Mutating a minibinder against a DUF507 family protein

The target is a DUF507 family protein from an Acidobacteriota bacterium, possibly a single domain of it.

Target sequence: MKLRRELIDRIAAHMAITLDEEGLSSGCERPVLAQKIGAAITADFMMEEKLNNEVRELLAQHAEQIGRANVEYHELFKRLKAKLVRERNLIL

Starting binder: MFLFKKIYKKYGSDSEDKKELEKYFKKFAKKLIKDLGDASDEELEYIEKTIAPYFLAVVYILKNN

A model of the two together, with the target as the first chain:
């Protein structure tokens, strides 16, 4: 499930505020810190979304074989995704 | 990116650091909840399960650097 960009921006802003108030910002201005945090959250979502799309495309390339083998699509999706996560040493 | 989730895994099993970082998370969450009045229940659940670990990892990294 993906978050709306507006929610990501609100979350990042509140993280920056809390970090700044607790003296943890290390001199980074609050708006700059919020931007950096929002970008990090967005990049992490993009990495998982790119992986999901790749898995979908790989399964689509073999749709005929999958249909003949009567394999549960969702189960195959999970197994292939887990395989790629292990092979690429991803942390999701 | 990888560092955020890796720190969360370590931190979730370490009760000493977990206690201190939960203080900062509660302050963040209190402010955030007031601003999320228009979020759906599904969005709120996702935030609780996904964003909290990111916040704790950020605080942990900053406190130890």
């Amino acid at each position: 499930m993906k978050l709306r960009r507006e929610l990501i921006d609100r979350i990042a802003a509140h993280m920056a505020i809390t970090l700044d108030e607790e003296g943890l910002s290390s001199g980074c201005e609050r708006p700059v810190l919020a931007q950096k945090i929002g970008a990090a959250i967005t990049a992490d979502f993009m990495m998982e979304e790119k992986l999901n799309n790749e898995v979908r495309e790989l399964l689509a390339q073999h749709a005929e074989q999958i249909g003949r083998a009567n394999v549960e699509y969702h189960e195959l999706f999970k197994r292939l995704k887990a395989k790629l996560v292990r092979e690429r040493n991803l942390i999701l | 990116m990888f560092l955020f989730k890796k720190i969360y895994k370590k931190y979730g099993s370490d009760s000493e650091d977990k206690k201190e970082l939960e203080k900062y998370f509660k302050k963040f969450a209190k402010k955030l909840i007031k601003d999320l009045g228009d979020a759906s229940d599904e969005e709120l659940e996702y935030i609780e399960k996904t964003i909290a670990p990111y916040f704790l990892a950020v605080v942990y990294i900053l406190k130890n650097n």

Every structure and binding effect described here is a computational prediction, not a measurement.

Problem: What does p.Val59Leu do in the binder's third helix?

Solution: It underperforms in silico against the starting binder, which remains the parent sequence. Neither has a reliably modelled placement on the target, so contacts offer no explanation.

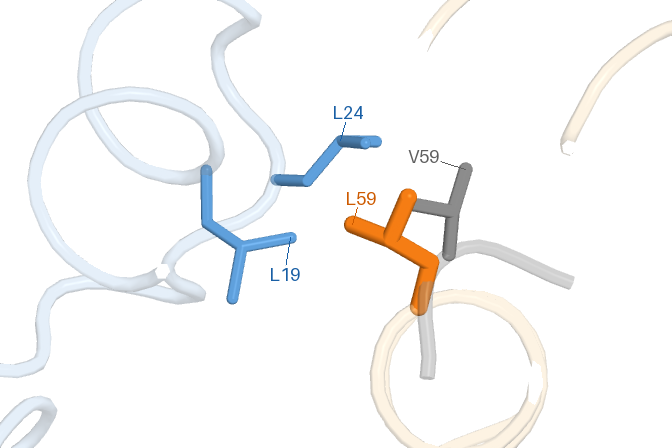
p.Val59Leu near target Leu19 and Leu24, with the old side chain gray, the new one orange and target residues blue. Here and below, any dashes link polar atoms that lie close in one sampled model; the text follows the consensus of the predictions, so the two can differ.

Problem: How does p.Phe28Leu, in the second helix, fare?

Solution: It scores below the parent sequence and is dropped. Trading an aromatic ring for a smaller branched chain leaves the docking unresolved.

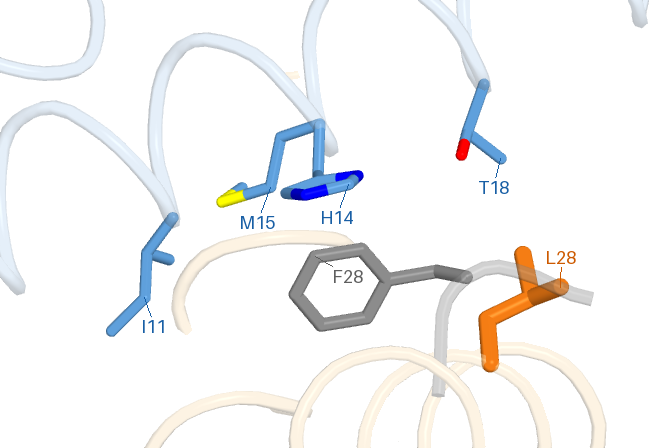
p.Phe28Leu with target Ile11, His14, Met15 and Thr18.

Problem: What follows from p.Met1Ser + p.Tyr46Lys, at the N-terminus and in the third helix?

Solution: The calculation disfavors the pair. Two large, mostly nonpolar side chains become polar, but the placement stays uncertain and their effects cannot be separated.

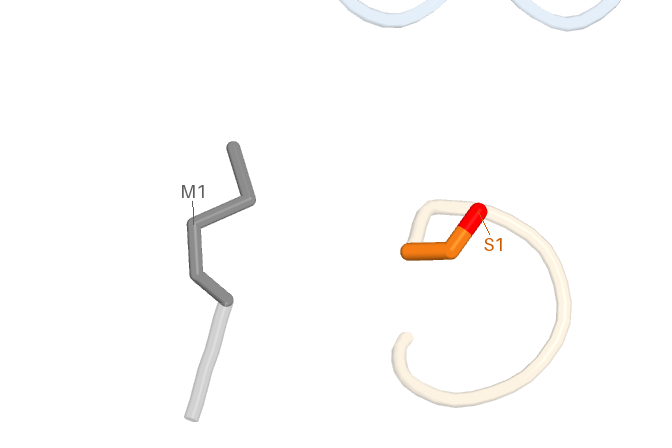
p.Met1Ser, with the old binder overlaid on the new pose and no target residue close enough to draw.

Problem: What is the effect of p.Tyr24Met in the second helix?

Solution: Predicted binding is improved, and this candidate becomes the parent sequence. A well-defined complex appears, with binder Met24 resting against target Glu22 and Leu24. Flexible, nonpolar methionine may fit this spot more easily than a rigid tyrosine ring.

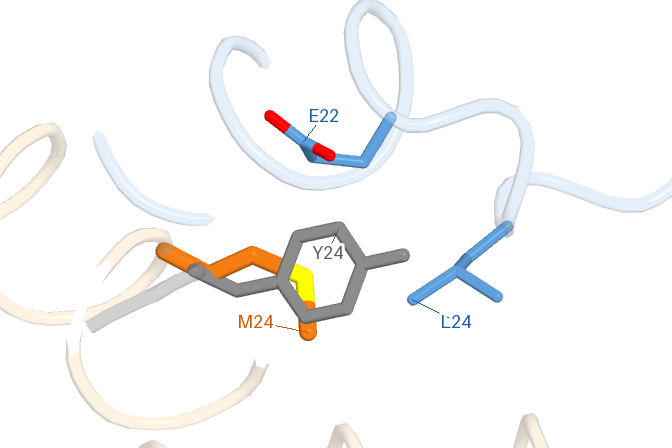
p.Tyr24Met with target Glu22 and Leu24.

Problem: How does p.Leu32Met + p.Asp35Trp + p.Ala39Trp, in the second helix and following loop, compare?

Solution: It scores far below the parent sequence. Previously, binder Leu32 lay against target Ile11 and His14, binder Asp35 hydrogen-bonded to target Arg10 and His14, and binder Ala39 touched target Leu7. No dependable complex remains. Added bulk or the lost carboxylate could be responsible.

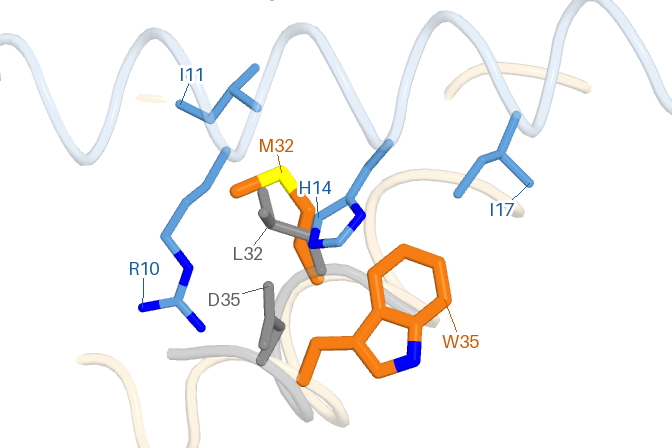
p.Leu32Met and p.Asp35Trp with target Arg10, Ile11, His14 and Ile17.

Problem: What happens with p.Asp35Pro + p.Asp38Asn + p.Val58Leu?

Solution: Predicted binding is sharply reduced, and the docking becomes uncertain. The candidate removes two negative charges facing a basic patch, including binder Asp38, which formed salt bridges with target Arg4 and Arg10. Proline may also distort the second helix. Binder Val58 only grazed target Leu19, but no mutation is isolated.

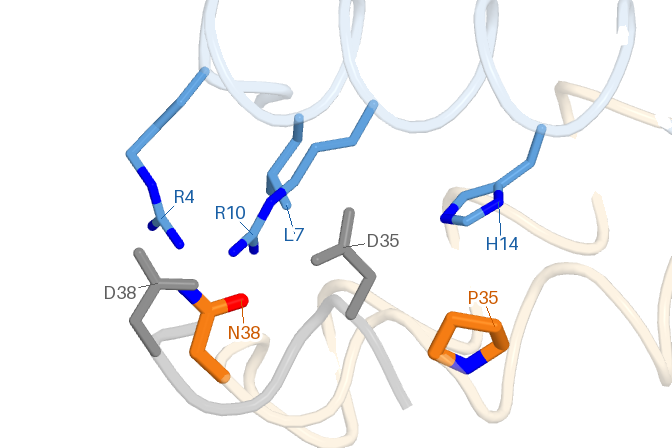
p.Asp35Pro and p.Asp38Asn with target Arg4, Leu7, Arg10 and His14.

Problem: What does p.Lys23Arg + p.Tyr54His do in the second and third helices?

Solution: It outperforms the parent sequence in silico and replaces it. Binder Lys23 had no stable partner, whereas arginine forms a salt bridge with target Glu22. Binder His54 keeps tyrosine's hydrogen bond to target Asp44 and contact with target Phe45, and adds target Ile41. Elsewhere, binder Phe4, Phe55 and Leu62 gain contacts with target Asp44, Leu19 and Leu33, respectively. Either mutation may contribute.

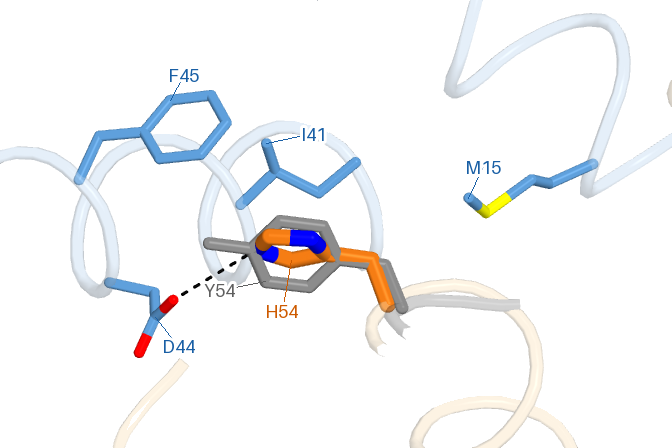
p.Tyr54His with target Met15, Ile41, Asp44 and Phe45.

Problem: How does p.Met1Ser fare alone?

Solution: It is favored by the calculation and carried forward. Binder residues 1 and 2 lose their backbone hydrogen bonds to target Asp44, and the serine merely brushes target Leu92, so contacts do not explain the gain. The earlier pairing with p.Tyr46Lys was a poor guide to its effect in this background.

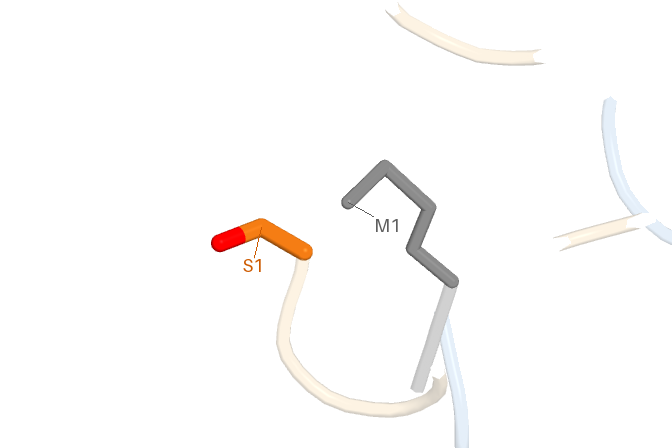
p.Met1Ser, with the old binder superimposed on the new pose and no target residue near enough to show.

Problem: What comes of p.Lys27Asn + p.Asp38Trp + p.His54Arg?

Solution: The combination is predicted to destabilize the complex greatly, leaving no clear binding mode. Binder Lys27 paired with target Glu21 and Glu22, and binder Asp38 with target Arg4 and Arg10; neutral replacements cannot form these salt bridges. Arginine may also fit poorly where binder His54 met target Ile41 and Phe45. Their individual costs are unknown.

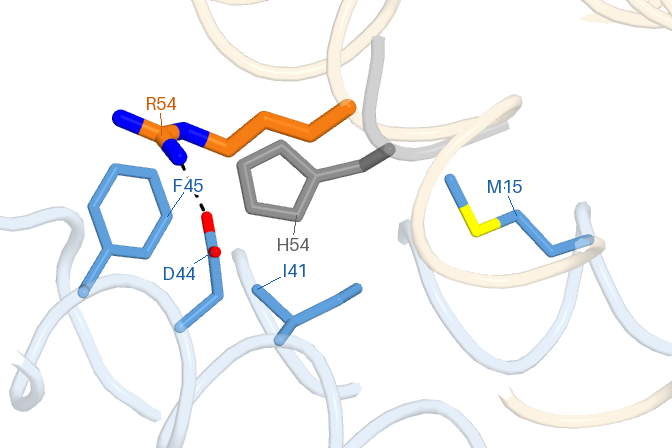
p.His54Arg with target Met15, Ile41, Asp44 and Phe45.

Problem: What does p.Val58Ile do in the third helix?

Solution: Predicted binding is essentially unchanged, so the parent sequence stays. The longer side chain keeps target Ile37 and exchanges target Leu19 for Met15, apparently an even trade of hydrophobic contacts.

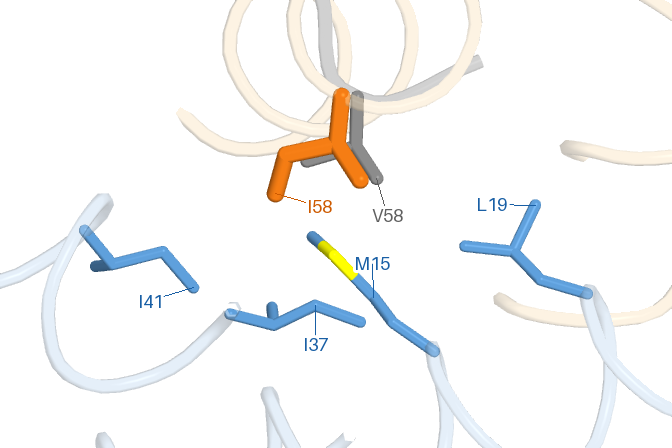
p.Val58Ile with target Met15, Leu19, Ile37 and Ile41.

Problem: How does p.Ile51Asn, in the same helix, compare?

Solution: It underperforms badly in silico, and the placement becomes unreliable. Binder Ile51 nestled against target Ile11 and Met15. These nonpolar side chains offer an amide little hydrogen bonding, probably making asparagine costly to bury.

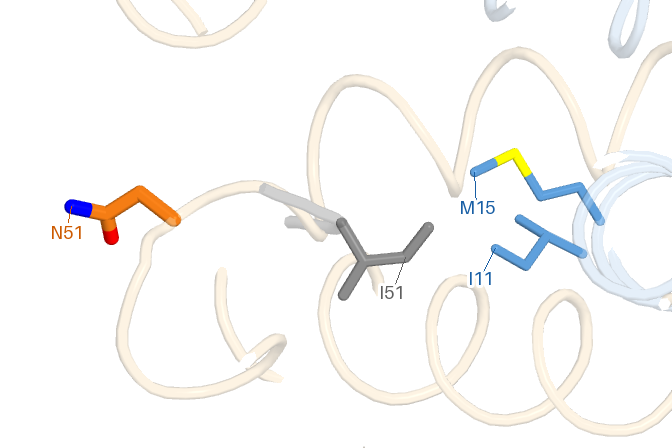
p.Ile51Asn laid onto the parent sequence's pose, with target Ile11 and Met15.

Problem: What results from p.Ala39Tyr + p.Val58Ile + p.Val59Ala?

Solution: The trio is predicted to stabilize the complex and becomes the parent sequence. In the binder's loop, Tyr39 keeps alanine's contact with target Leu7 and also reaches target Met1. Binder Ile58 touches target Ile37 but loses valine's contact with target Leu19, while position 59 remains peripheral. Binder Phe2 gains packing and a backbone hydrogen bond with target Leu92.

The gain comes despite binder Asp38 losing both salt bridges and binder Glu20 approaching the like-charged target Glu22. Tyrosine's reach is a plausible contributor, but is not tested alone.

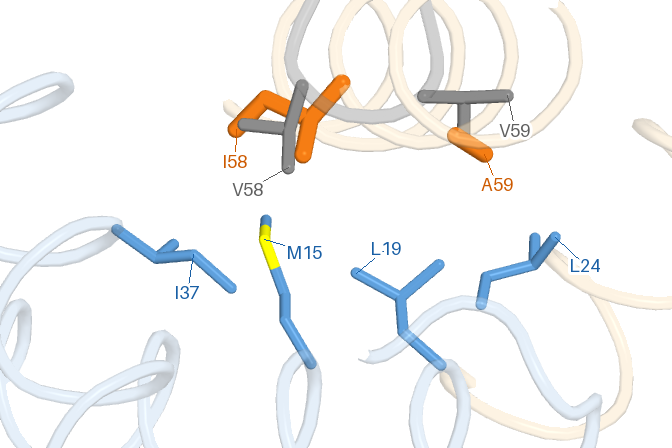
p.Val58Ile and p.Val59Ala with target Met15, Leu19, Leu24 and Ile37.

Problem: What is the effect of p.Arg23Asn + p.Met24Arg in the second helix?

Solution: The calculation strongly disfavors it and finds no convincing placement. Asparagine cannot keep binder Arg23's salt bridge with target Glu22, and a charge replaces the methionine beside target Leu24. Either change could be the cause.

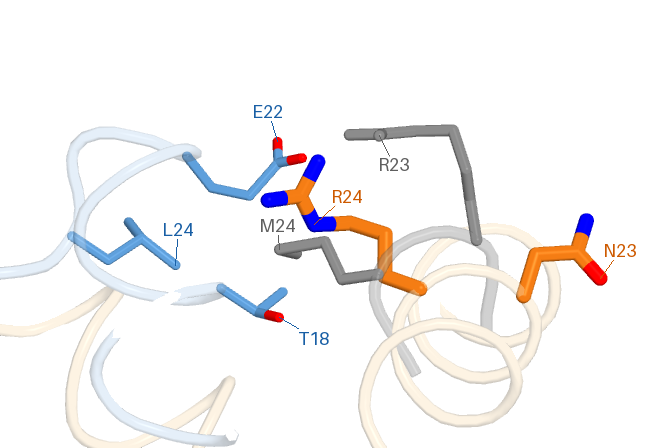
p.Arg23Asn and p.Met24Arg laid onto the parent sequence's pose, with target Thr18, Glu22 and Leu24.

Problem: How does p.Tyr8Leu + p.Lys63Met, in the first and third helices, fare?

Solution: It scores far below the parent sequence. Binder position 8 has no lasting target contact either way, and methionine touches target Leu24 as lysine did. The visible losses lie elsewhere: binder Phe2's backbone bond to target Leu92 and binder Lys27's contact with target Thr18. Any effect on them appears indirect.

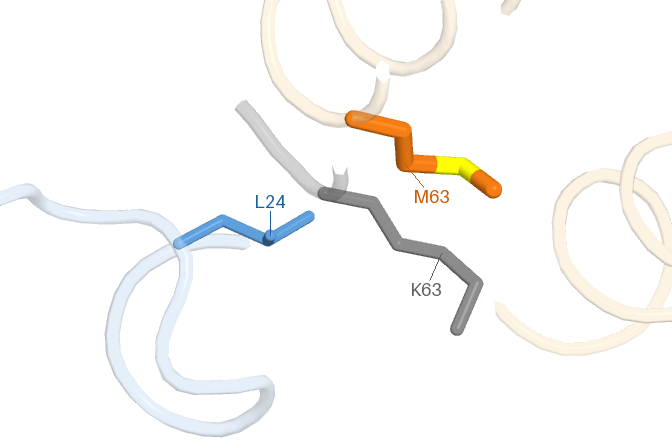
p.Lys63Met with target Leu24.

Problem: What follows from p.Phe28His + p.Ile51Ala?

Solution: Predicted binding is greatly reduced, with no trustworthy docking. Binder Phe28 covered target His14, Met15 and Thr18, while binder Ile51 met target Ile11 and Met15. A more polar ring and a shorter side chain probably weaken this shared patch.

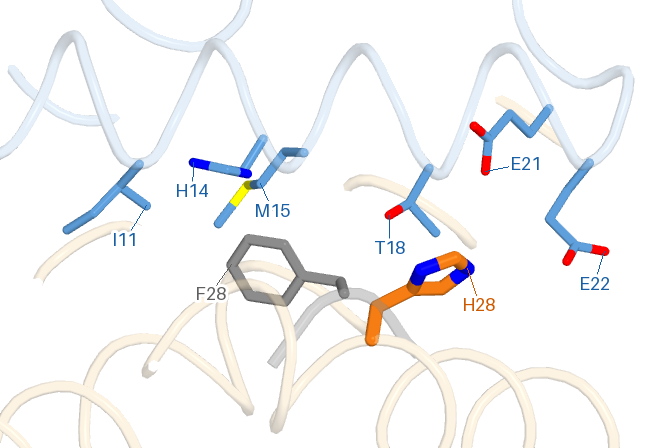
p.Phe28His laid onto the parent sequence's pose, with target Ile11, His14, Met15, Thr18, Glu21 and Glu22.

Problem: What does p.Lys63Met do alone?

Solution: It is heavily disfavored, and the placement turns uncertain. This mutation thus suffices for a large predicted loss without p.Tyr8Leu. Binder Lys63's contact with target Leu24 does not explain why, though its charge may matter.

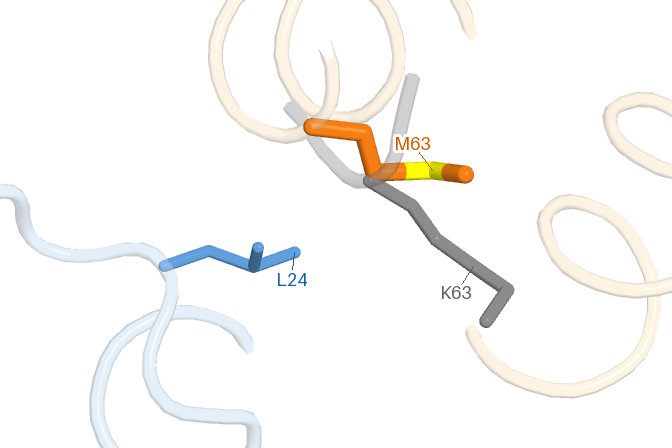
p.Lys63Met beside target Leu24.

Problem: How does p.Phe28His + p.Leu62Ala compare?

Solution: It falls far below the parent sequence in silico and has no settled binding mode. Besides altering the ring over target Met15, it shortens binder Leu62, which leaned on target Leu24. Lost hydrophobic packing is plausible, but histidine's share remains unknown.

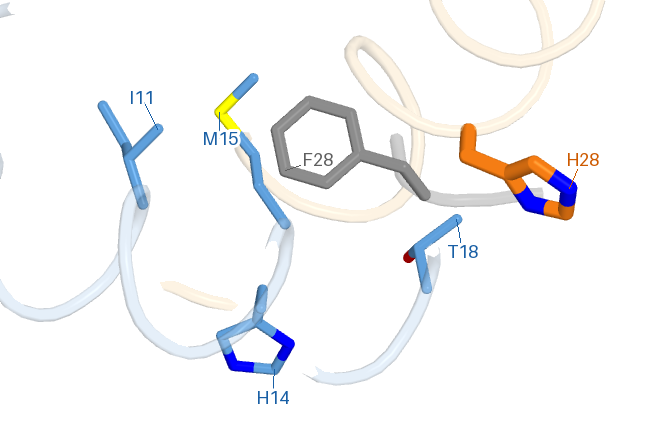
p.Phe28His with target Ile11, His14, Met15 and Thr18.

Problem: What happens with p.Leu62Ile, late in the third helix?

Solution: It is predicted to destabilize the complex substantially. Isoleucine still touches target Leu24, but binder Phe2 shifts from target Leu92 to Ile91, losing its backbone bond, and binder Lys5 now meets both. Branching nearer the backbone may disturb the helix or its seating; the local contact alone gives no explanation.

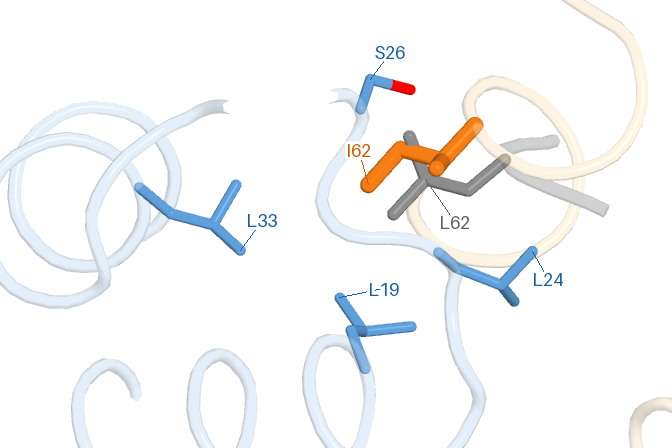
p.Leu62Ile with target Leu19, Leu24, Ser26 and Leu33.

Problem: What is the effect of p.Phe2Ile in the first helix?

Solution: It scores about level with the parent sequence and is not adopted. Isoleucine preserves the packing and backbone bond with target Leu92 and adds target Ile91, suggesting that a ring is unnecessary here.

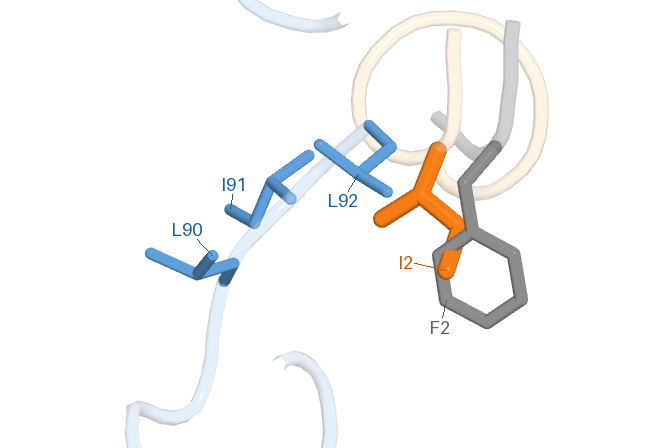
p.Phe2Ile with target Leu90, Ile91 and Leu92.

The best design carries p.Met1Ser + p.Lys23Arg + p.Tyr24Met + p.Ala39Tyr + p.Tyr54His + p.Val58Ile + p.Val59Ala. It scores far above the starting binder, with a confidently predicted interface.

Final binder: SFLFKKIYKKYGSDSEDKKELERMFKKFAKKLIKDLGDYSDEELEYIEKTIAPHFLAIAYILKNN

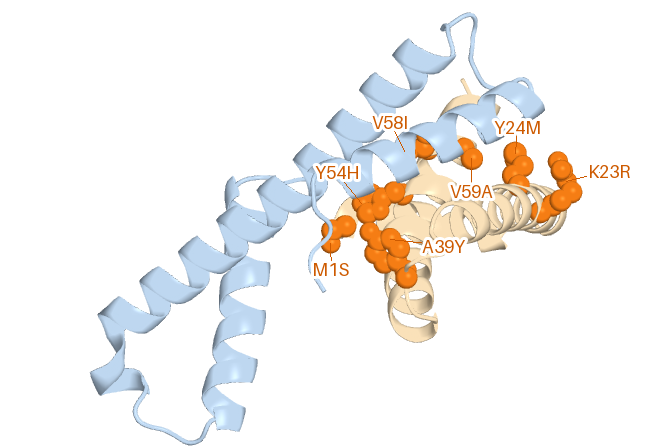
The final complex, with the target pale blue, the binder pale orange and side chains that differ from the start as orange spheres.

The predictions favor a hydrophobic center, with binder Phe28, Leu32, Ile51 and Phe55 covering target Ile11, His14, Met15, Thr18 and Leu19. Binder Met24, Leu62 and Lys63 surround target Leu24, while binder Tyr39 reaches target Met1 and Leu7. Binder positions 2 and 58 each accept either hydrophobic residue compared singly there.

Around this center, the models favor complementary polar groups: binder Arg23, Lys27 and Lys31 facing target Glu21 and Glu22, binder Asp35 facing target Arg10 and His14, and binder His54 bonding to target Asp44. Backbone bonds from binder Phe2 and Leu3 hold target Leu92.

The clearest substitutions to avoid, according to the calculations, are asparagine at binder position 51, isoleucine at 62 and methionine at 63. Removing the charges at binder positions 23, 27 and 35, or making position 28 more polar, also looks risky, though that evidence comes only from combined mutations.